Scientist: The target is a Retrotransposon Copia-like N-terminal domain-containing protein from Saliceae, with this sequence: MADVPEEKSAGNASIPPQYIPVSNTKFEVEKFDGKGNFGMWKCEVMDMLVQMNLDFTLEDKPEDLDEKSWERINRLACSSIRLCLVKDQKYAFSEQNSAKELWQALEDKFMKKSIENRLYFHE

The starting nanobody, numbered sequentially along its chain, is: QVQLQESGGGLVQAGGSLRLSCAASGSNFIIILSGWYRQAPGKQRELLASIVVYGLTDYADSVKDRFTISRDNAKNTVYLQINSLKPEDTAVYYCNSSAVASPFMNNDYWGQGTQVTVSS

Colleague: Every structure and outcome here comes from computation, with no affinity measured.

Scientist: The first step is Y109I, in the binder's CDR3. What does it do?

Colleague: Y109 has no consistent contact with the target, and the substitution is predicted to be neutral. Isoleucine finds no steady partner either, which probably explains the indifference. The starting sequence remains the working design.

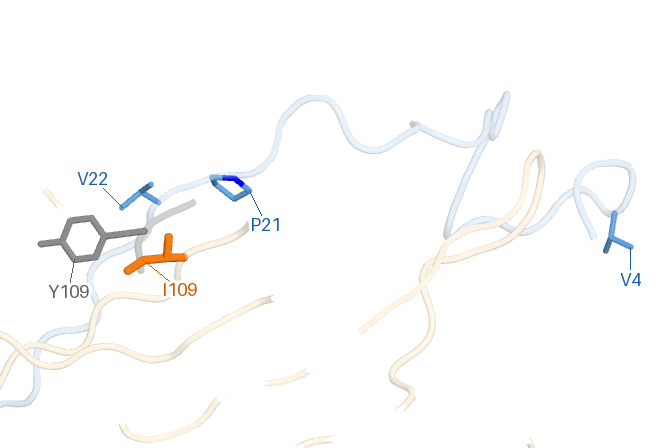
Y109I is shown near target P21 and V22, with the old side chain gray, the new one orange and target residues blue. Only one of the repeated predictions is pictured each time, with dashes for its possible hydrogen bonds; the text goes by what most predictions agree on, which may be fewer bonds.

Scientist: What about P103S, in the same loop?

Colleague: The proline rests against L76, S80 and L83 on a target helix. Serine is predicted to be strongly deleterious, and the binder can no longer be placed reliably. Proline probably both stiffens the loop and supplies a compact nonpolar surface for the leucines. It stays.

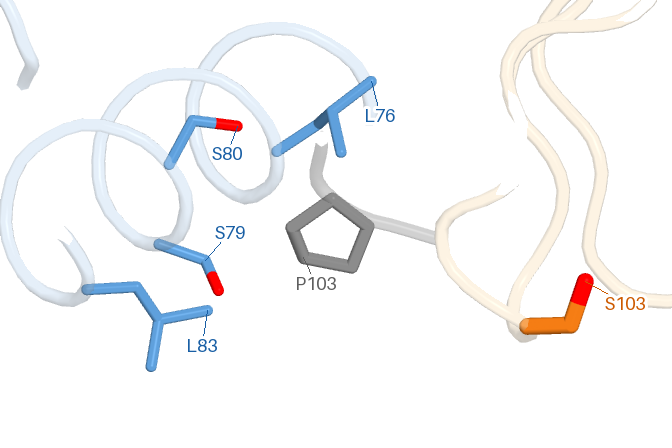
P103S is overlaid on the working design's pose beside target L76, S79, S80 and L83.

Scientist: And its neighbor, with F104L?

Colleague: F104 contacts target M48, L83 and C84, and hydrogen-bonds to target F27, backbone to backbone. Leucine is predicted to be beneficial and enters the working design. In a shifted pose, it keeps the F27 bond, M48 and L83, trades C84 for S80, and adds a backbone hydrogen bond to S80. Binder P103 gains target S79, while binder V53 loses target F56. The smaller hydrophobic side chain may let the loop settle closer to the helix.

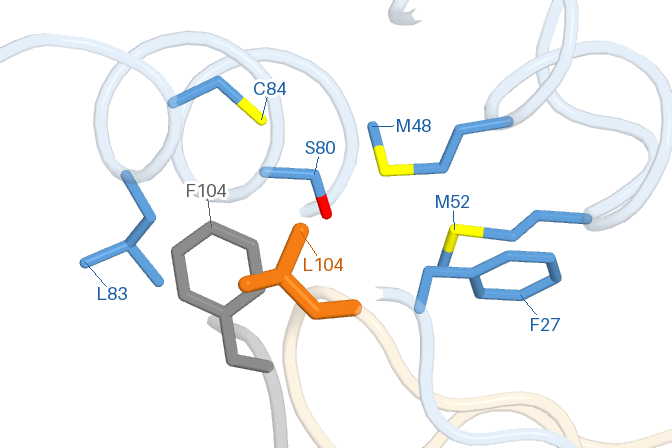
F104L is shown with target F27, M48, S80, L83 and C84.

Scientist: How does Y54V fare, in CDR2?

Colleague: The tyrosine lies against target F56 and P62. The prediction is strongly deleterious, with no dependable placement of the binder. Aromatic rings pair well with phenylalanine and proline, and valine is probably too short to cover them. Tyrosine is kept.

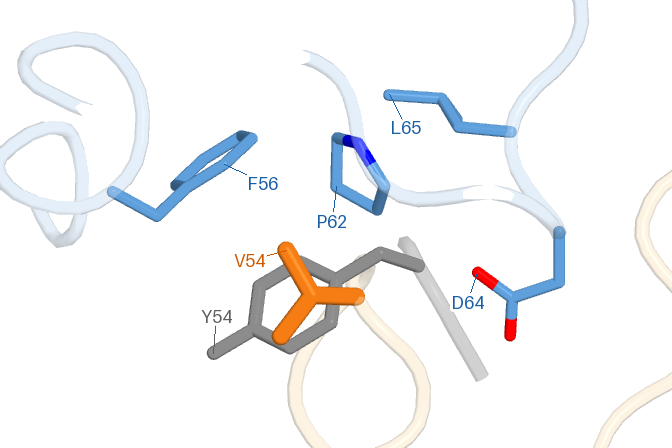
Y54V is shown with target F56, P62, D64 and L65.

Scientist: What happens with N106R/D108E, in CDR3?

Colleague: Binder N106 and D108 pair their backbones with target strand residues T25 and S23, respectively, and N106 also hydrogen-bonds to the backbone of target Q51. Together the substitutions are predicted to be beneficial, so both carry forward. The pose moves, and R106 keeps the T25 and Q51 bonds while adding contact with target F27. E108 only grazes target V22 in this model. Arginine's long side chain lying against an aromatic ring could explain the gain, but neither substitution is tested alone.

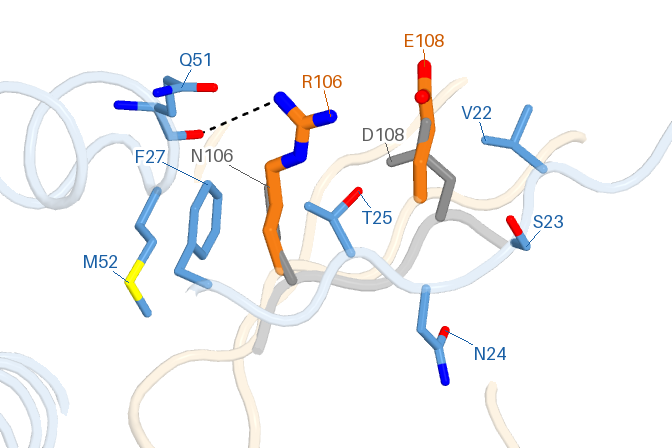
N106R/D108E is shown with target V22, S23, T25, F27 and Q51.

Scientist: Next is V100L, also in CDR3.

Colleague: The valine touches target L76. This one is predicted to be neutral. Leucine contacts target L54 instead, apparently exchanging one hydrophobic partner for a comparable one. The working design retains valine.

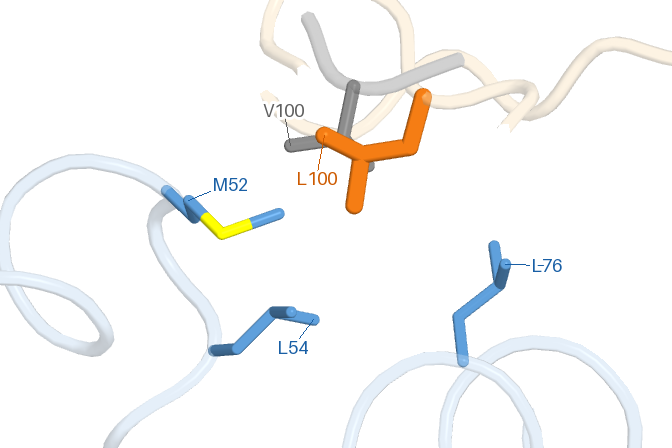
V100L is shown with target M52, L54 and L76.

Scientist: And P103F?

Colleague: The proline now sits against target L76, S79, S80 and L83. Phenylalanine is predicted to be strongly deleterious. It reaches L76, S79 and L83 but misses S80, and the pose shifts. Binder L104 loses its bond to S80 and binder I32 loses target I73, though binder I30 gains target L76 and binder R106 adds a bond to target T25. Considering serine too, I infer that proline's shape and backbone constraint matter more than hydrophobicity alone. Proline remains.

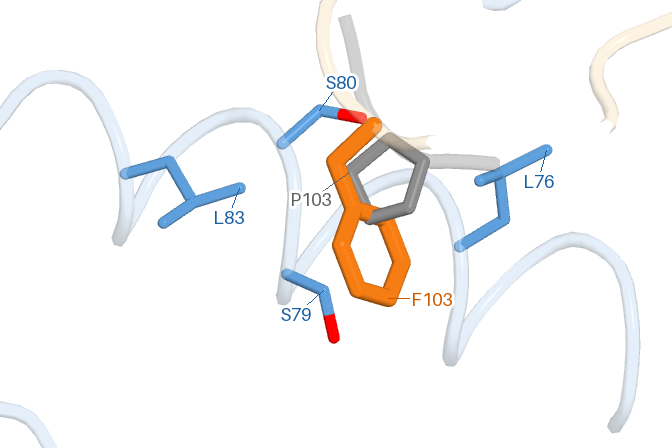
P103F is shown with target L76, S79, S80 and L83.

Scientist: What does I32V do in CDR1?

Colleague: I32 contacts target N53 and I73. Shortening it comes out neutral in the prediction. Valine keeps N53 but loses I73, and in the altered pose binder R106 gains a hydrogen bond to target T25. The I73 contact may be dispensable, or the changes may cancel. Isoleucine stays.

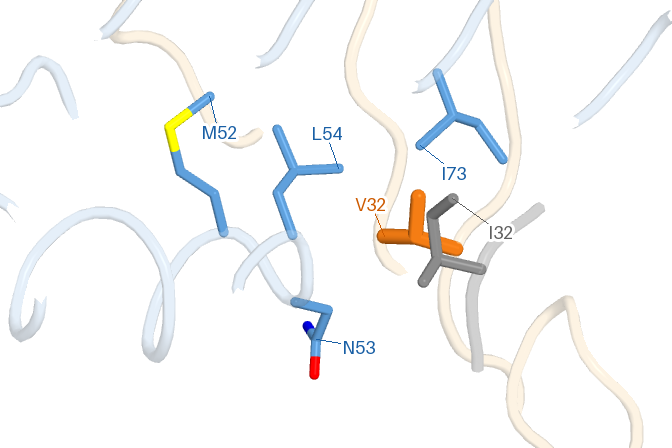
I32V is shown with target N53, L54 and I73.

Scientist: Back in CDR3, what about S102A?

Colleague: The serine only brushes target M52 and L76. Removing its hydroxyl is predicted to be neutral. Alanine brushes the same residues, suggesting that the hydroxyl contributes little. The pose shifts, with binder V53 gaining target L65 and binder N107 losing target N24. The working design is unchanged.

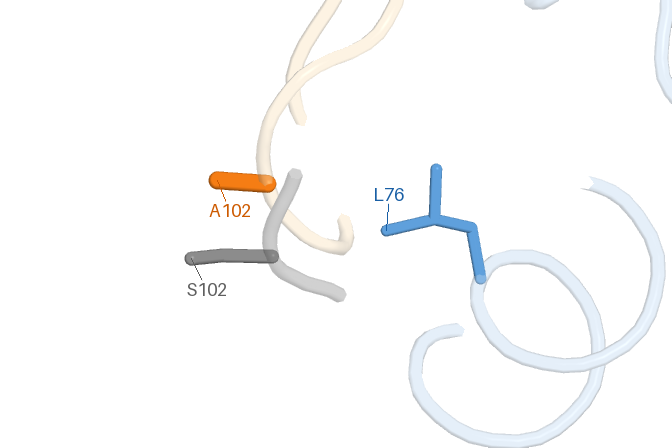
S102A is shown beside target L76.

Scientist: Then comes I30T/Y54H, spanning CDR1 and CDR2.

Colleague: Binder I30 leans on target R72 and I73, and binder Y54 on target F56 and P62. The pair is predicted to be strongly deleterious and yields no trustworthy binding geometry, so it is dropped. Both replacements are smaller and more polar, which could weaken the nonpolar packing, but either might be responsible.

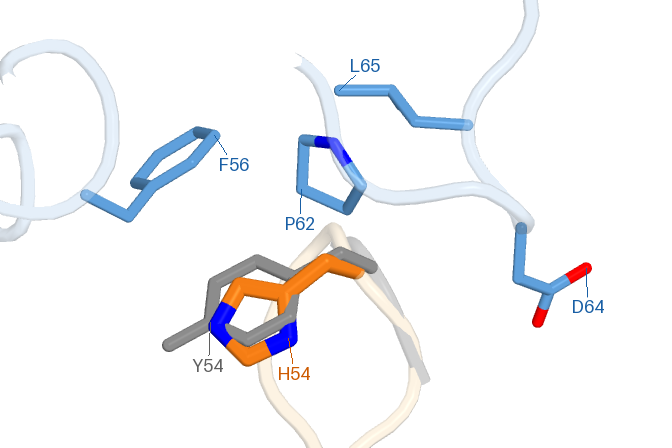
Y54H is overlaid on the working design's pose beside target F56, P62, D64 and L65.

Scientist: What about V52M, in the binder's CDR2?

Colleague: The valine makes no sustained contact with the target. Methionine is predicted to be beneficial and joins the working design. It just reaches target N53 and F56. Elsewhere, binder I32 gains target L54, binder V53 gains target L65, and binder R106 adds a hydrogen bond to target T25, while binder N107 loses its packing against target N24. Methionine's own light contacts hardly explain the result, so it may act by adjusting its neighbors.

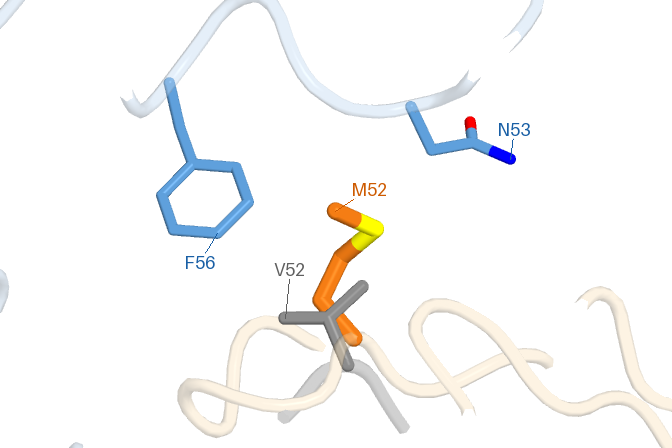
V52M is shown with target N53 and F56.

Scientist: How does Y54R/L104P turn out?

Colleague: Binder Y54 covers target F56 and P62. Binder L104 nestles against target M48, S80 and L83, with backbone bonds to target F27 and S80. A strongly deleterious effect is predicted, and the complex has no convincing arrangement. Arginine brings charge to a nonpolar patch, while proline lacks a backbone NH and leucine's reach. Either could do the damage, and neither is retained.

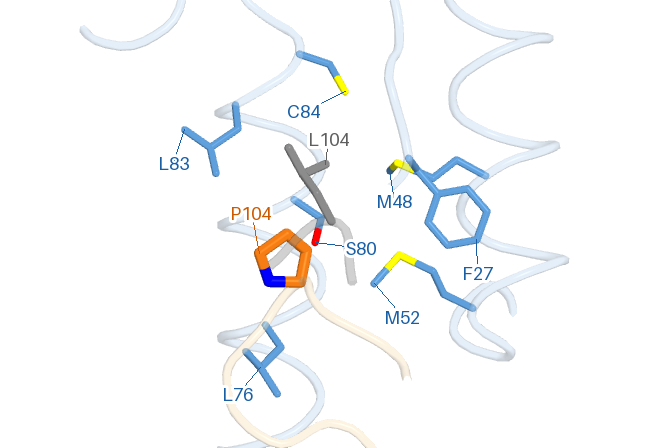
L104P is overlaid on the working design's pose beside target F27, M48, S80 and L83.

Scientist: And Y54F/S98R?

Colleague: Binder Y54 still touches target F56 and P62, while S98, in CDR3, skims target N53. This combination is predicted to be strongly deleterious, leaving the binder's position unresolved. Phenylalanine preserves the ring, so the missing hydroxyl may matter, or the bulky arginine may not fit near N53. The paired change cannot distinguish these, and both original residues stay.

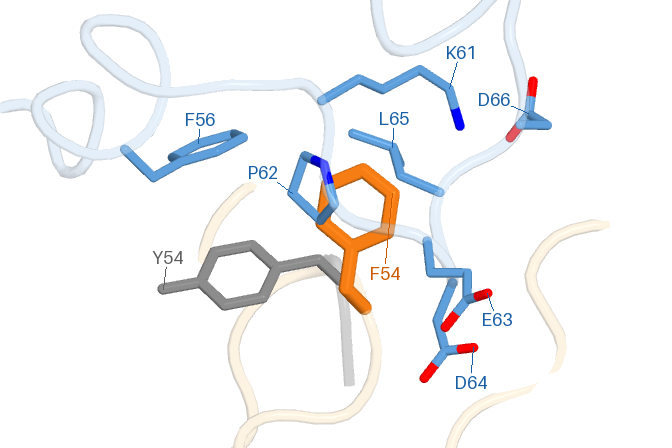
Y54F is overlaid on the working design's pose beside target F56, P62, D64 and L65.

Scientist: What does M105S do in CDR3?

Colleague: The methionine lies along target K26. The predicted effect is neutral. Serine makes only glancing contact with target T25, K26, F27 and M52, and binder N107 loses a hydrogen bond to target N24. A long side chain seems unnecessary here, though the working design keeps methionine.

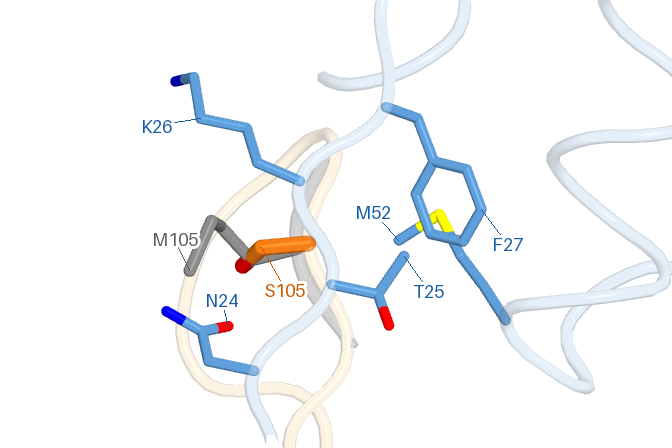
M105S is shown with target N24, T25, K26, F27 and M52.

Scientist: And V100L, now that the binder carries V52M?

Colleague: V100 still contacts target L76, and the substitution is again predicted to be neutral. Leucine touches target M52 and L54 instead. The binder's own M52 gains firmer contact with target N53, and binder Y54 gains target L65, but binder I32 loses target L54. Packing appears to be redistributed without a net gain, so valine stays.

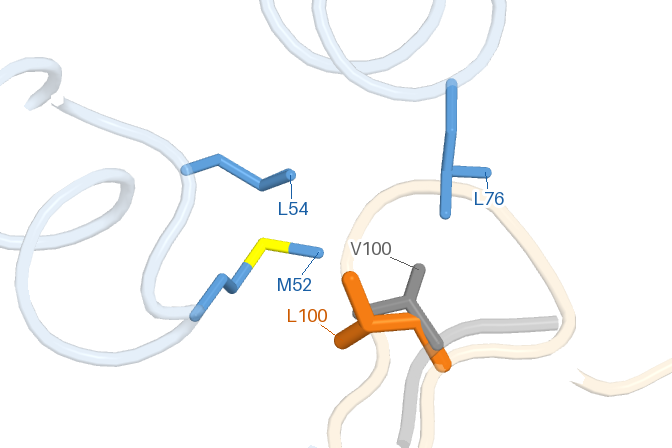
V100L is shown with target M52, L54 and L76.

Scientist: Which design comes out best overall?

Colleague: The one carrying V52M/F104L/N106R/D108E. It is predicted to be far better than the start, with a confidently modelled interface. Its sequence is: QVQLQESGGGLVQAGGSLRLSCAASGSNFIIILSGWYRQAPGKQRELLASIMVYGLTDYADSVKDRFTISRDNAKNTVYLQINSLKPEDTAVYYCNSSAVASPLMRNEYWGQGTQVTVSS

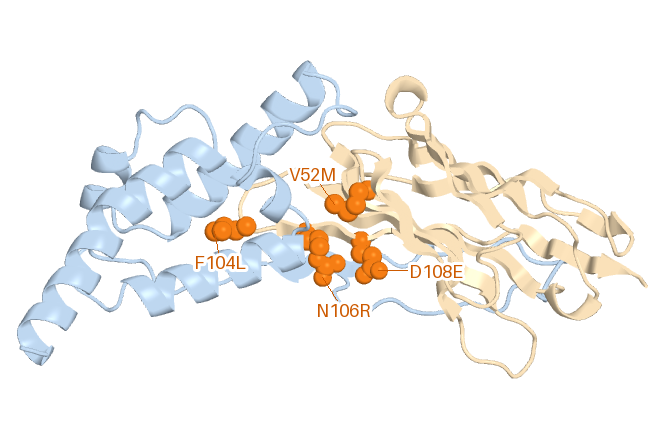
The final complex shows the target in pale blue, the binder in pale orange and side chains differing from the start as orange spheres.

Scientist: What does this target want from a binder?

Colleague: The predictions favor a CDR3 that fits closely against the target's helices and pairs with its strand. Binder position 103 suits proline, against target L76, S79, S80 and L83. Position 104 suits leucine over phenylalanine, beside target M48, S80 and L83. Binder residues 104, 106 and 108 pair their backbones with target F27, T25 and S23 in the final model, and R106 and E108 are favored as a combination.

In CDR2, the predictions favor tyrosine at 54, against target F56 and P62, and methionine at 52. The CDR1 isoleucines at 30 and 32 add packing around target I73. Binder positions 32, 100, 102, 105 and 109 tolerate the substitutions tried, without predicted gain.

The changes to avoid are serine or phenylalanine at 103 and valine at 54. The predictions also disfavor I30T/Y54H, Y54R/L104P and Y54F/S98R, although the share of each substitution in those pairs remains unknown.